# Side-chain swaps in a nanobody against a DUF4259 protein

The target is a DUF4259 domain-containing protein from Longimicrobium sp.

Target sequence: MGAWGAGSFDNDDAVDWLADLEHARDLAPIDAAFATVTGEGEPGEPEASVAIAAAEVVAAIDGRPLADLPGEIVDWMASARLQPDPGLTERARAAVQRVRSSSGLKVLWGEGDPAEWYGHIDDLLGRLG

Starting nanobody, numbered sequentially along the chain rather than by an antibody scheme: QVQLQESGGGLVQPGGSLRLSCAASGRTISDVMVSWFRQAPGKEREFVAVALGSGDSKFYADSVQGRFTVSRDDAKNTVYLQMNSLKPEDTAVYYCAILVRNDDGGTEQYWGQGTQVTVSA

Predicted complex (target, then binder):
Amino acid sequence: MGAWGAGSFDNDDAVDWLADLEHARDLAPIDAAFATVTGEGEPGEPEASVAIAAAEVVAAIDGRPLADLPGEIVDWMASARLQPDPGLTERARAAVQRVRSSSGLKVLWGEGDPAEWYGHIDDLLGRLG
Amino acid sequence: QVQLQESGGGLVQPGGSLRLSCAASGRTISDVMVSWFRQAPGKEREFVAVALGSGDSKFYADSVQGRFTVSRDDAKNTVYLQMNSLKPEDTAVYYCAILVRNDDGGTEQYWGQGTQVTVSA
């Protein structure tokens, strides 16, 4: 039940994290996700997957959602009382760039067709401005 | 079928104001994420503003913060973009878009056809 594709939500870790996001009343789960990949040490596959999912939420808040964004995120954004956070998009970009350059996800997809995964990641980076 | 129609564009002098409308049919949008984008000639489409829904969260691009305001009129199924202190740099075709949850649990994004805003002396 690990991952079934290279897309941001094609894995159990991202989907499980969405359940946590649905209960959140602020941006804390998103910032927590970024913190797990921006410290010392190479991020593992689970932390990297969650960071990518959290970055997709930031892109959606910025008006540039993934084309098939999970509906749970749309529901959460519509009901949550979110405050502007001027550094959030920069933290999202940093997290995604870290996952792209050094992570368990990079290792995983480097064994298959890495062009597809890098295509998804670079599309996300473009949507983060 | 969901349809969006922008209106309210036109020619205005620098420092002037315009209010754009995004009227929806085929779906109620009172609690739906509605975004505004603009595209100037020869440039890529860029984000302007978003209203996230019933939680009343609103976000704006840095270039329009403090000058533009998004609002809703639920009775008319319409979202507005109030544009004040307009500058020549605001000249563009303005589009609204919505992001909605579909029956399969996923999402879809719908776009209007755009309305022209021209700011010149």

Nothing here was measured at the bench; all structures and effects on binding are a model's predictions.

1. Would you classify L52Y/G55M/G106Y as affinity-enhancing, affinity-reducing or neutral? It is predicted to be affinity-reducing. The swaps enlarge two side chains in the binder's CDR2 loop and one in CDR3, and two of them replace flexible glycines. Neither the starting design nor the variant can be placed reliably on the target, so no contact explains the drop. The starting design remains the parent sequence, the best so far and the base for the next round.

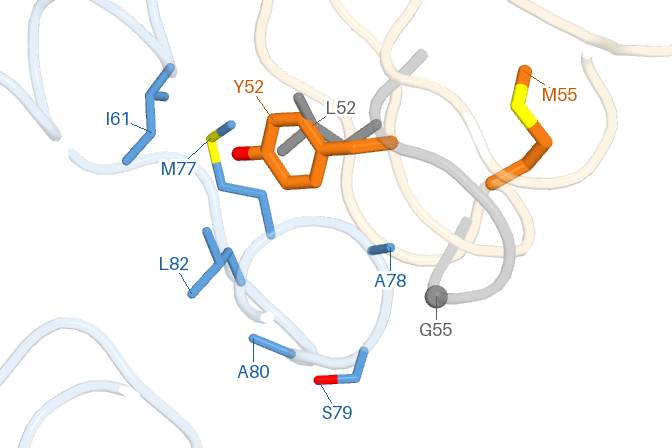
Binder swaps L52Y and G55M with target I61, M77, A78 and L82, showing old side chains in gray, new ones in orange and target residues in blue. Each close-up shows one of several predicted models, with close polar atoms joined by dashes; a bond that most other predictions lack is treated as absent in the text.

2. Is L99Y better, worse or a tie in the predictions? Worse. This single CDR3 swap trades a branched aliphatic side chain for a larger aromatic one with a polar tip. The decline belongs to that change alone, but with the binder's placement uncertain before and after, its structural cause is unknown. L99 stays.

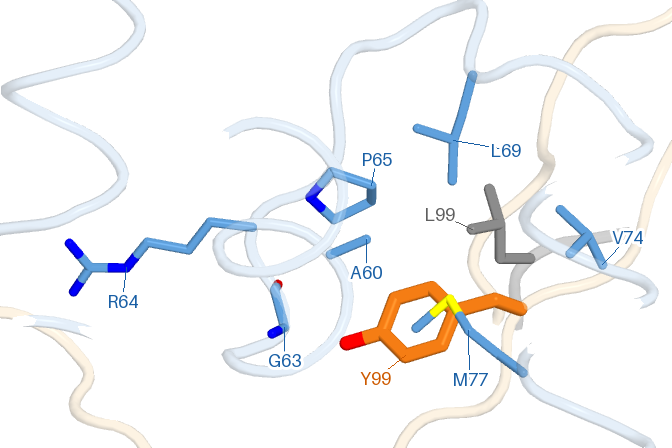
Binder swap L99Y with target P65, L69, V74 and M77.

3. Does S54T/S57I/L99E bring a gain, a loss or no change in predicted binding? A loss. Two CDR2 serines become beta-branched residues, and the CDR3 leucine becomes an acid. Added negative charge may suit this acid-rich target poorly, but there is still no dependable binding geometry to check that against, and the three swaps cannot be separated. None is kept.

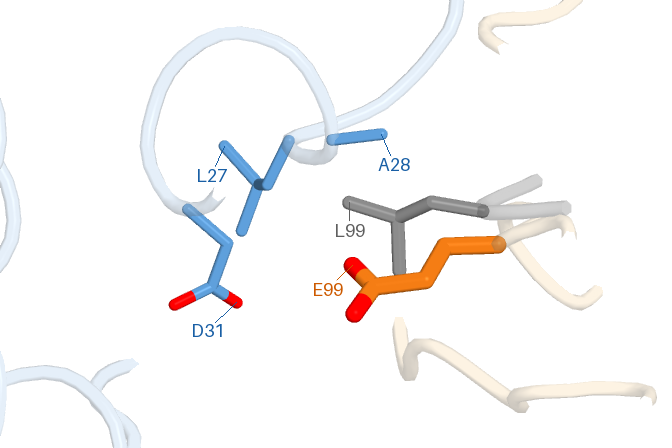
Binder swap L99E with target L27, A28 and D31, the old binder overlaid on the new pose.

4. Could L52V/T107W cost the binder some of its modelled grip on the target? Yes, the grip is expected to loosen. Valine shortens a hydrophobic side chain in CDR2, while tryptophan puts a large double ring into CDR3. Once more, neither design docks convincingly, which leaves the result unexplained and the parent sequence unchanged.

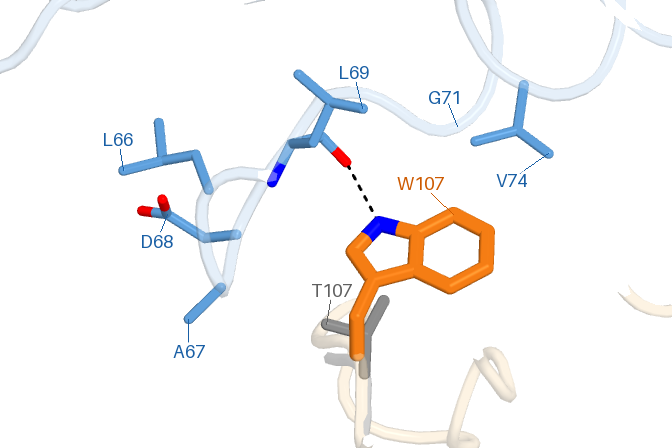
Binder swap T107W with target D68, L69, G71 and V74, the old binder overlaid on the new pose.

5. If E108R were made, would you expect a stronger or a weaker binder? Stronger, according to the model. The swap reverses a charge in CDR3, and the nanobody now settles into a credible position on the target. R108 itself holds no consistent contact at this stage, so direct pairing does not account for the gain. A reasonable inference is that exchanging an acid for a base eases repulsion from the negatively charged target. E108R enters the parent sequence.

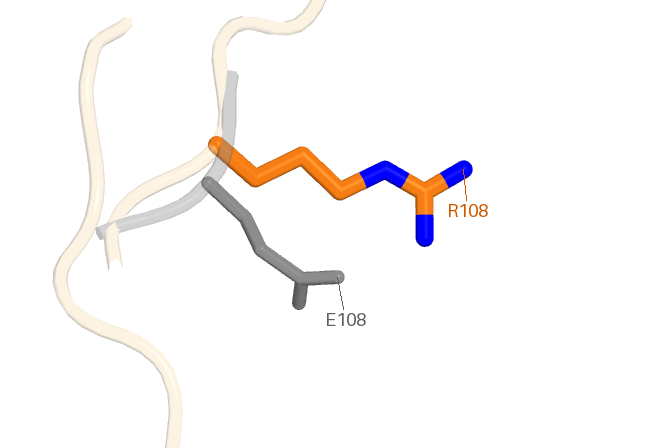
Binder swap E108R, with no target residue close enough to be drawn.

6. How does M33Y/R101L classify: affinity-enhancing, affinity-reducing or neutral? Strongly affinity-reducing, by prediction. In the parent sequence, M33 in the binder's CDR1 rests against target M77. Binder R101, in CDR3, lies along target G71 and D75 and forms a salt bridge with D75. Leucine cannot make that bridge, and a rigid tyrosine may fit less well than a pliable methionine. Either swap could be why the variant has no reliable placement, and both are discarded.

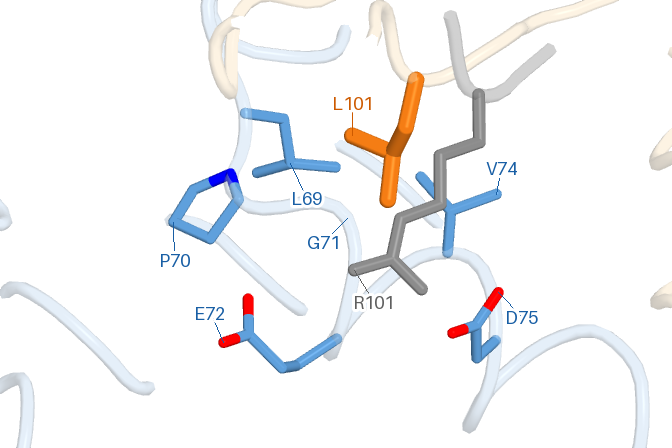
Binder swap R101L with target G71, V74 and D75, the variant overlaid on the earlier design's pose.

7. Which tag fits the prediction for G53A/T107N: better, worse or tie? Worse. Binder G53 in CDR2 only grazes target M77 and A78, while binder T107 in CDR3 leans on target V74. Alanine restricts the loop's backbone, and asparagine offers a polar amide where threonine has a methyl group suited to valine. Both are plausible costs, but the variant's position is too uncertain to tell. The parent sequence stands.

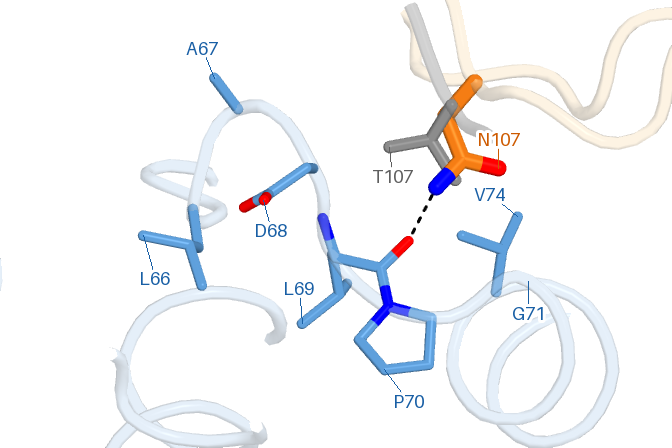
Binder swap T107N with target D68, L69, G71 and V74.

8. Gain, loss or no change from L52Y/S54N? The model gives a loss. Both swaps fall in CDR2, where binder L52 sits against target M77 and binder S54 makes two hydrogen bonds to the backbone of target A78, one through its own backbone. Larger side chains may keep the loop from approaching this target helix so closely. The variant no longer docks dependably and is set aside.

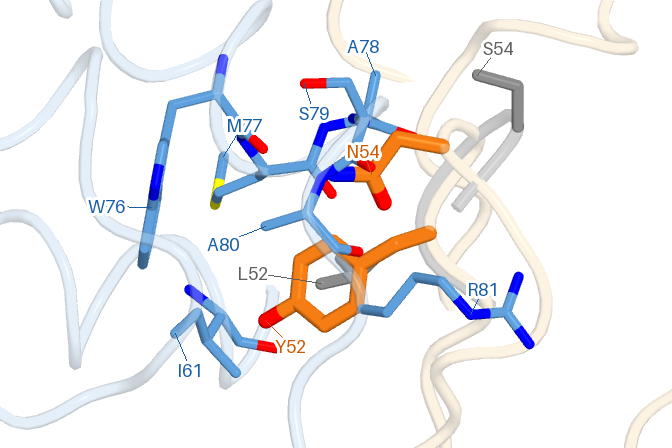
Binder swaps L52Y and S54N with target I61, M77 and A78, the variant overlaid on the earlier design's pose.

9. Might D31N/L52Y weaken the binder's predicted hold? Yes, the computed hold slackens. Binder D31 in CDR1 only brushes target A78, and asparagine keeps its size while removing its charge. Tyrosine again replaces the leucine beside target M77, and again no clear binding position emerges. L52Y has now appeared in three declining variants, which makes it a suspect, although always in the company of other swaps. Neither change is retained.

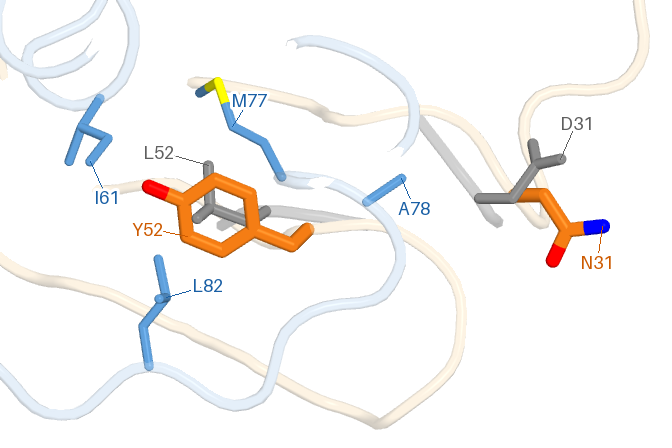
Binder swaps L52Y and D31N with target I61, M77, A78 and L82.

10. With G55N/R101K, would you call the modelled binder stronger or weaker? Weaker. Binder G55 in CDR2 uses its backbone to hydrogen-bond with target A78 and R81, an arrangement that asparagine might disturb. Lysine keeps the positive charge that binder R101 presents to target D75, though with a smaller head group. The variant cannot be positioned with confidence, so the responsible swap is unclear, and the parent sequence is unchanged.

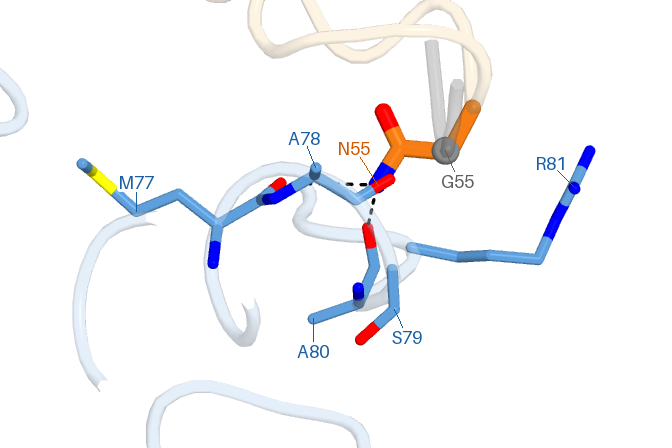
Binder swap G55N with target A78, S79, A80 and R81.

11. Should S57Y/R101K/G106K be classed as affinity-enhancing, affinity-reducing or neutral? It is predicted to be strongly affinity-enhancing. In CDR2, binder S57 touches target L82 and hydrogen-bonds to the backbone of A80 and L82. Y57 reaches much further, laying its ring against target I61, L82, Q83 and L88, and hydrogen-bonding to D62 and, backbone to backbone, to L82. In CDR3, K101 preserves the salt bridge to target D75 and lies against G71 and V74, while position 106 has no lasting contact as either glycine or lysine. The whole binder shifts: its M33, F47 and V50 pick up target G63, R64 and D62, respectively, while its F37, R45 and L52 let go of target G63, R64 and M77. The tyrosine's broad footprint is the likeliest explanation, but it is not tested alone. All three swaps join the parent sequence.

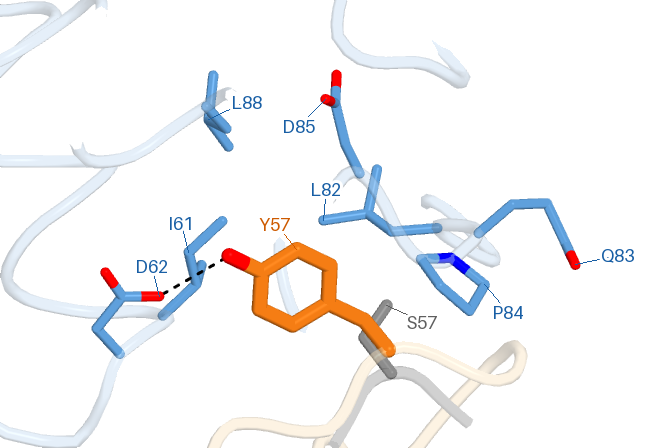
Binder swap S57Y with target I61, D62, L82, Q83 and L88, the old binder overlaid on the new pose.

12. Better, worse or tie for L52F? Far worse in the predictions. Binder L52 now nestles against target I61 and L82, and with phenylalanine there the nanobody has no trustworthy placement. Both residues are hydrophobic, so this single swap points to size and shape: the site probably lacks room for a ring. That reading also fits the earlier L52Y variants. The leucine stays for the next round.

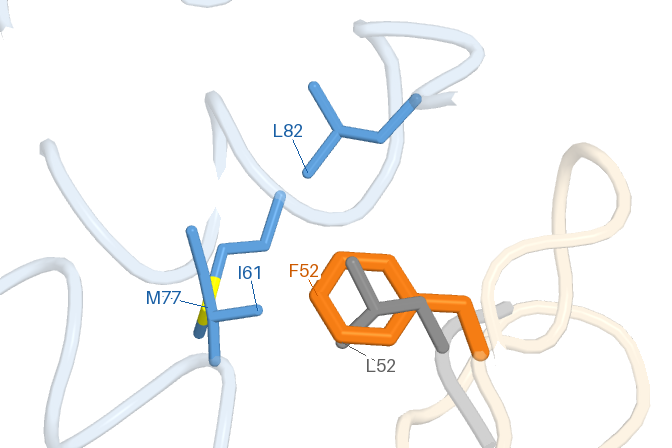
Binder swap L52F with target I61, M77 and L82.

13. Does the model see a gain, a loss or no change from Y57R/K101R/T107I? A large loss. Arginine removes the binder's ring from the patch around target I61 and L82 and brings a charge to that mostly nonpolar spot. Isoleucine lacks the hydroxyl of binder T107, which hydrogen-bonds to the backbone of target L69 and touches L69 and V74. K101R restores a residue that has already paired with target D75, making it the least obvious cause. The variant's docking is unresolved, and all three swaps are dropped.

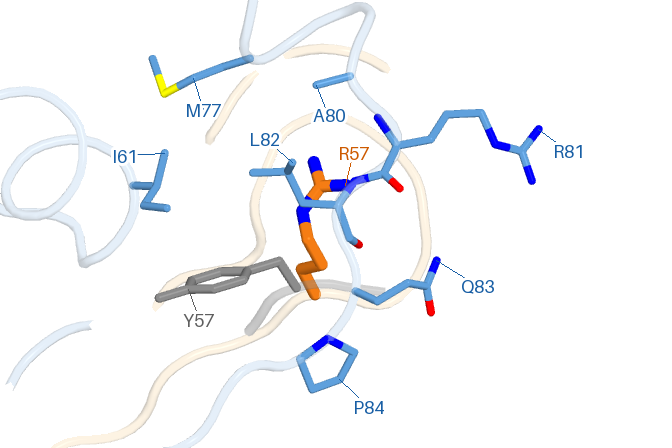
Binder swap Y57R with target I61, L82, Q83 and P84, the variant overlaid on the earlier design's pose.

14. Could D56P/Y57A/T107I loosen the computed grip? Yes, it is predicted to loosen greatly. Binder D56 in CDR2 lies against target Q83 and P84 and shares a backbone hydrogen bond with L82; proline, which has no backbone NH, touches only target R81. Binder A57 keeps just target L82 out of the tyrosine's many partners. Binder I107 meets target L69, G71 and V74 but loses the hydrogen bond to L69. Elsewhere, binder F37 and R45 regain target G63 and R64, V50 moves from target D62 to I61, and M33 and F47 lose their new contacts. The loss of the ring and several hydrogen bonds probably adds up, and the variant is not kept.

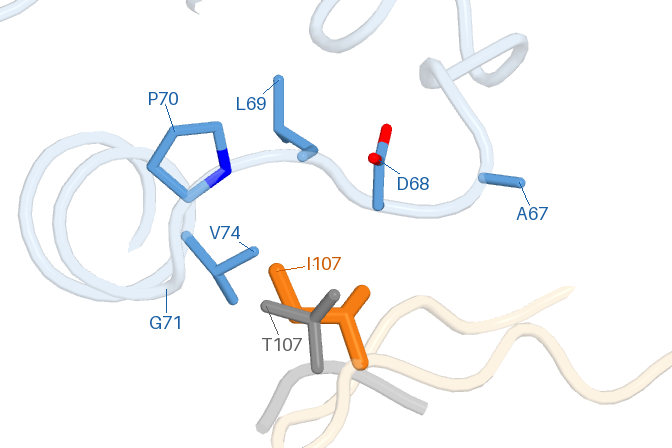
Binder swap T107I with target L69, G71 and V74.

15. If L52I/T107G were made, should predicted binding be stronger or weaker? Stronger. Binder I52 stays against target I61 and exchanges L82 for M77, keeping a compact aliphatic group in this hydrophobic area. Binder G107 gives up threonine's side-chain contacts and bonds to target L69 backbone to backbone, perhaps because glycine lets the two loops lie closer. Binder F37, Y57 and K106 gain target G63, P84 and D68, respectively, while binder M33 loses target G63 and binder F47 loses target D62 and R64. The credit cannot be divided, and both swaps are carried forward.

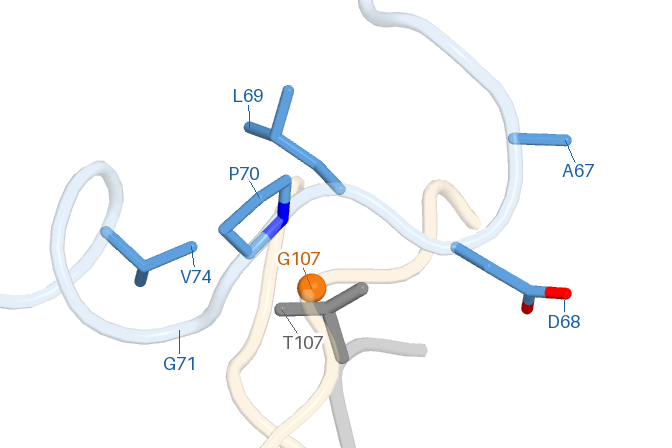
Binder swap T107G with target D68, L69, G71 and V74.

16. Is M33L/F59L affinity-enhancing, affinity-reducing or neutral? Affinity-enhancing, in the model. Binder L33 touches target I61 and M77, just as methionine does. At the end of CDR2, binder F59 rests on target P86, whereas L59 only skims target D62 and P84. Binder I52 also loses its contact with target I61. These changes do not explain the gain, though the less flexible leucine at position 33 may cost less to hold in place. Both swaps enter the parent sequence.

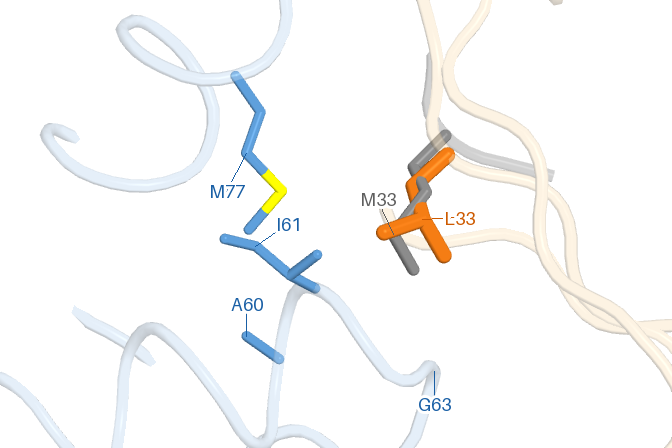
Binder swap M33L with target A60, I61, G63 and M77.

17. Would you tag G55S as better, worse or a tie? A predicted tie. Binder G55 makes only glancing contact with target R81, while serine touches target L82 and hydrogen-bonds to the backbone of A80 and L82. The new bonds may merely replace bonds to water, or be offset by the loss of glycine's backbone freedom. The parent sequence keeps G55.

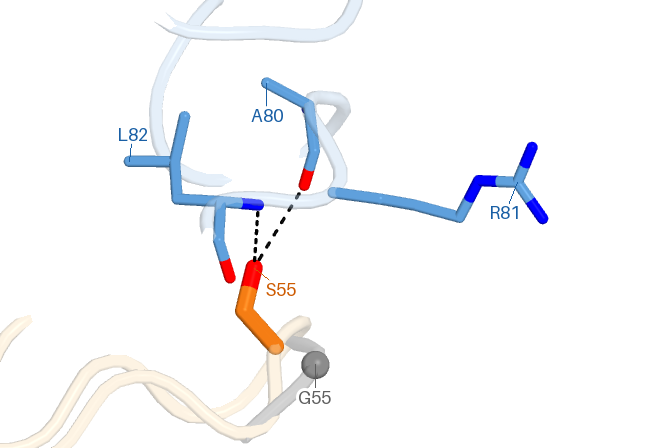
Binder swap G55S with target A80, R81 and L82.

18. Gain, loss or no change in modelled affinity from S54Y/G55Q? Essentially no change. Binder S54 lies against target A78 and hydrogen-bonds to the backbone of M77 and A78, whereas Y54 finds no consistent partner. Binder Q55 goes from glycine's faint contact with target R81 to hydrogen bonds with the backbone of target M77, A80 and L82. One CDR2 position seems to take over its neighbor's job at the end of the target helix. The parent sequence stays as it is.

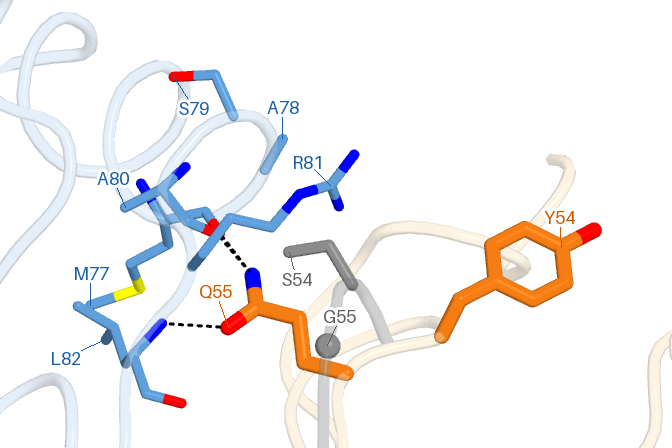
Binder swaps G55Q and S54Y with target M77, A78, A80 and L82.

The best design overall comes from round 16 and carries M33L/L52I/S57Y/F59L/R101K/G106K/T107G/E108R. It is predicted to bind far better than the starting nanobody, with a confidently modelled interface.

Final sequence: QVQLQESGGGLVQPGGSLRLSCAASGRTISDVLVSWFRQAPGKEREFVAVAIGSGDYKLYADSVQGRFTVSRDDAKNTVYLQMNSLKPEDTAVYYCAILVKNDDGKGRQYWGQGTQVTVSA

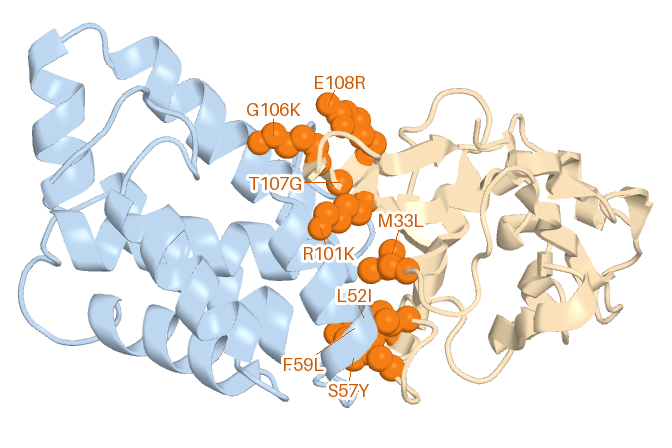
The whole final complex, with the target in pale blue, the binder in pale orange and the side chains that differ from the start as orange spheres.

What does this target want from a binder? The predictions favor compact aliphatic side chains around target M77. Binder L33 and I52 both meet it, with L33 also reaching target I61, and binder L99 spans target P65, L69, V74 and M77. Rings are best avoided at these three positions, most clearly at 52 and 99, where single swaps test the point. A ring is favored at binder position 57, where tyrosine covers target I61, L82, Q83 and P84, and both variants that remove it fall sharply, albeit alongside other swaps. Framework residue F37 of the binder adds aromatic contact with target G63 and R64.

The predictions also favor positive charge in CDR3. In the final model, binder K101 forms a salt bridge with target D75, binder R108 forms one with target D68, and binder K106 lies against D68 too. An acid at 108 is disfavored, and removing the charge at 101 looks risky.

Finally, the models favor a close approach to the target's exposed backbone. Binder G105 and G107 bond backbone to backbone with target G71 and L69, and every variant placing tryptophan, asparagine or isoleucine at 107 fares worse, though none isolates that swap. Binder Q109 hydrogen-bonds to the backbone of target G63, binder S54 to that of target M77 and A78, and binder D56 to target Q83. Extra hydrogen bonds from binder position 55 bring no predicted benefit, so the models favor preserving the hydrophobic fit and the charge pairs over simply adding polar contacts.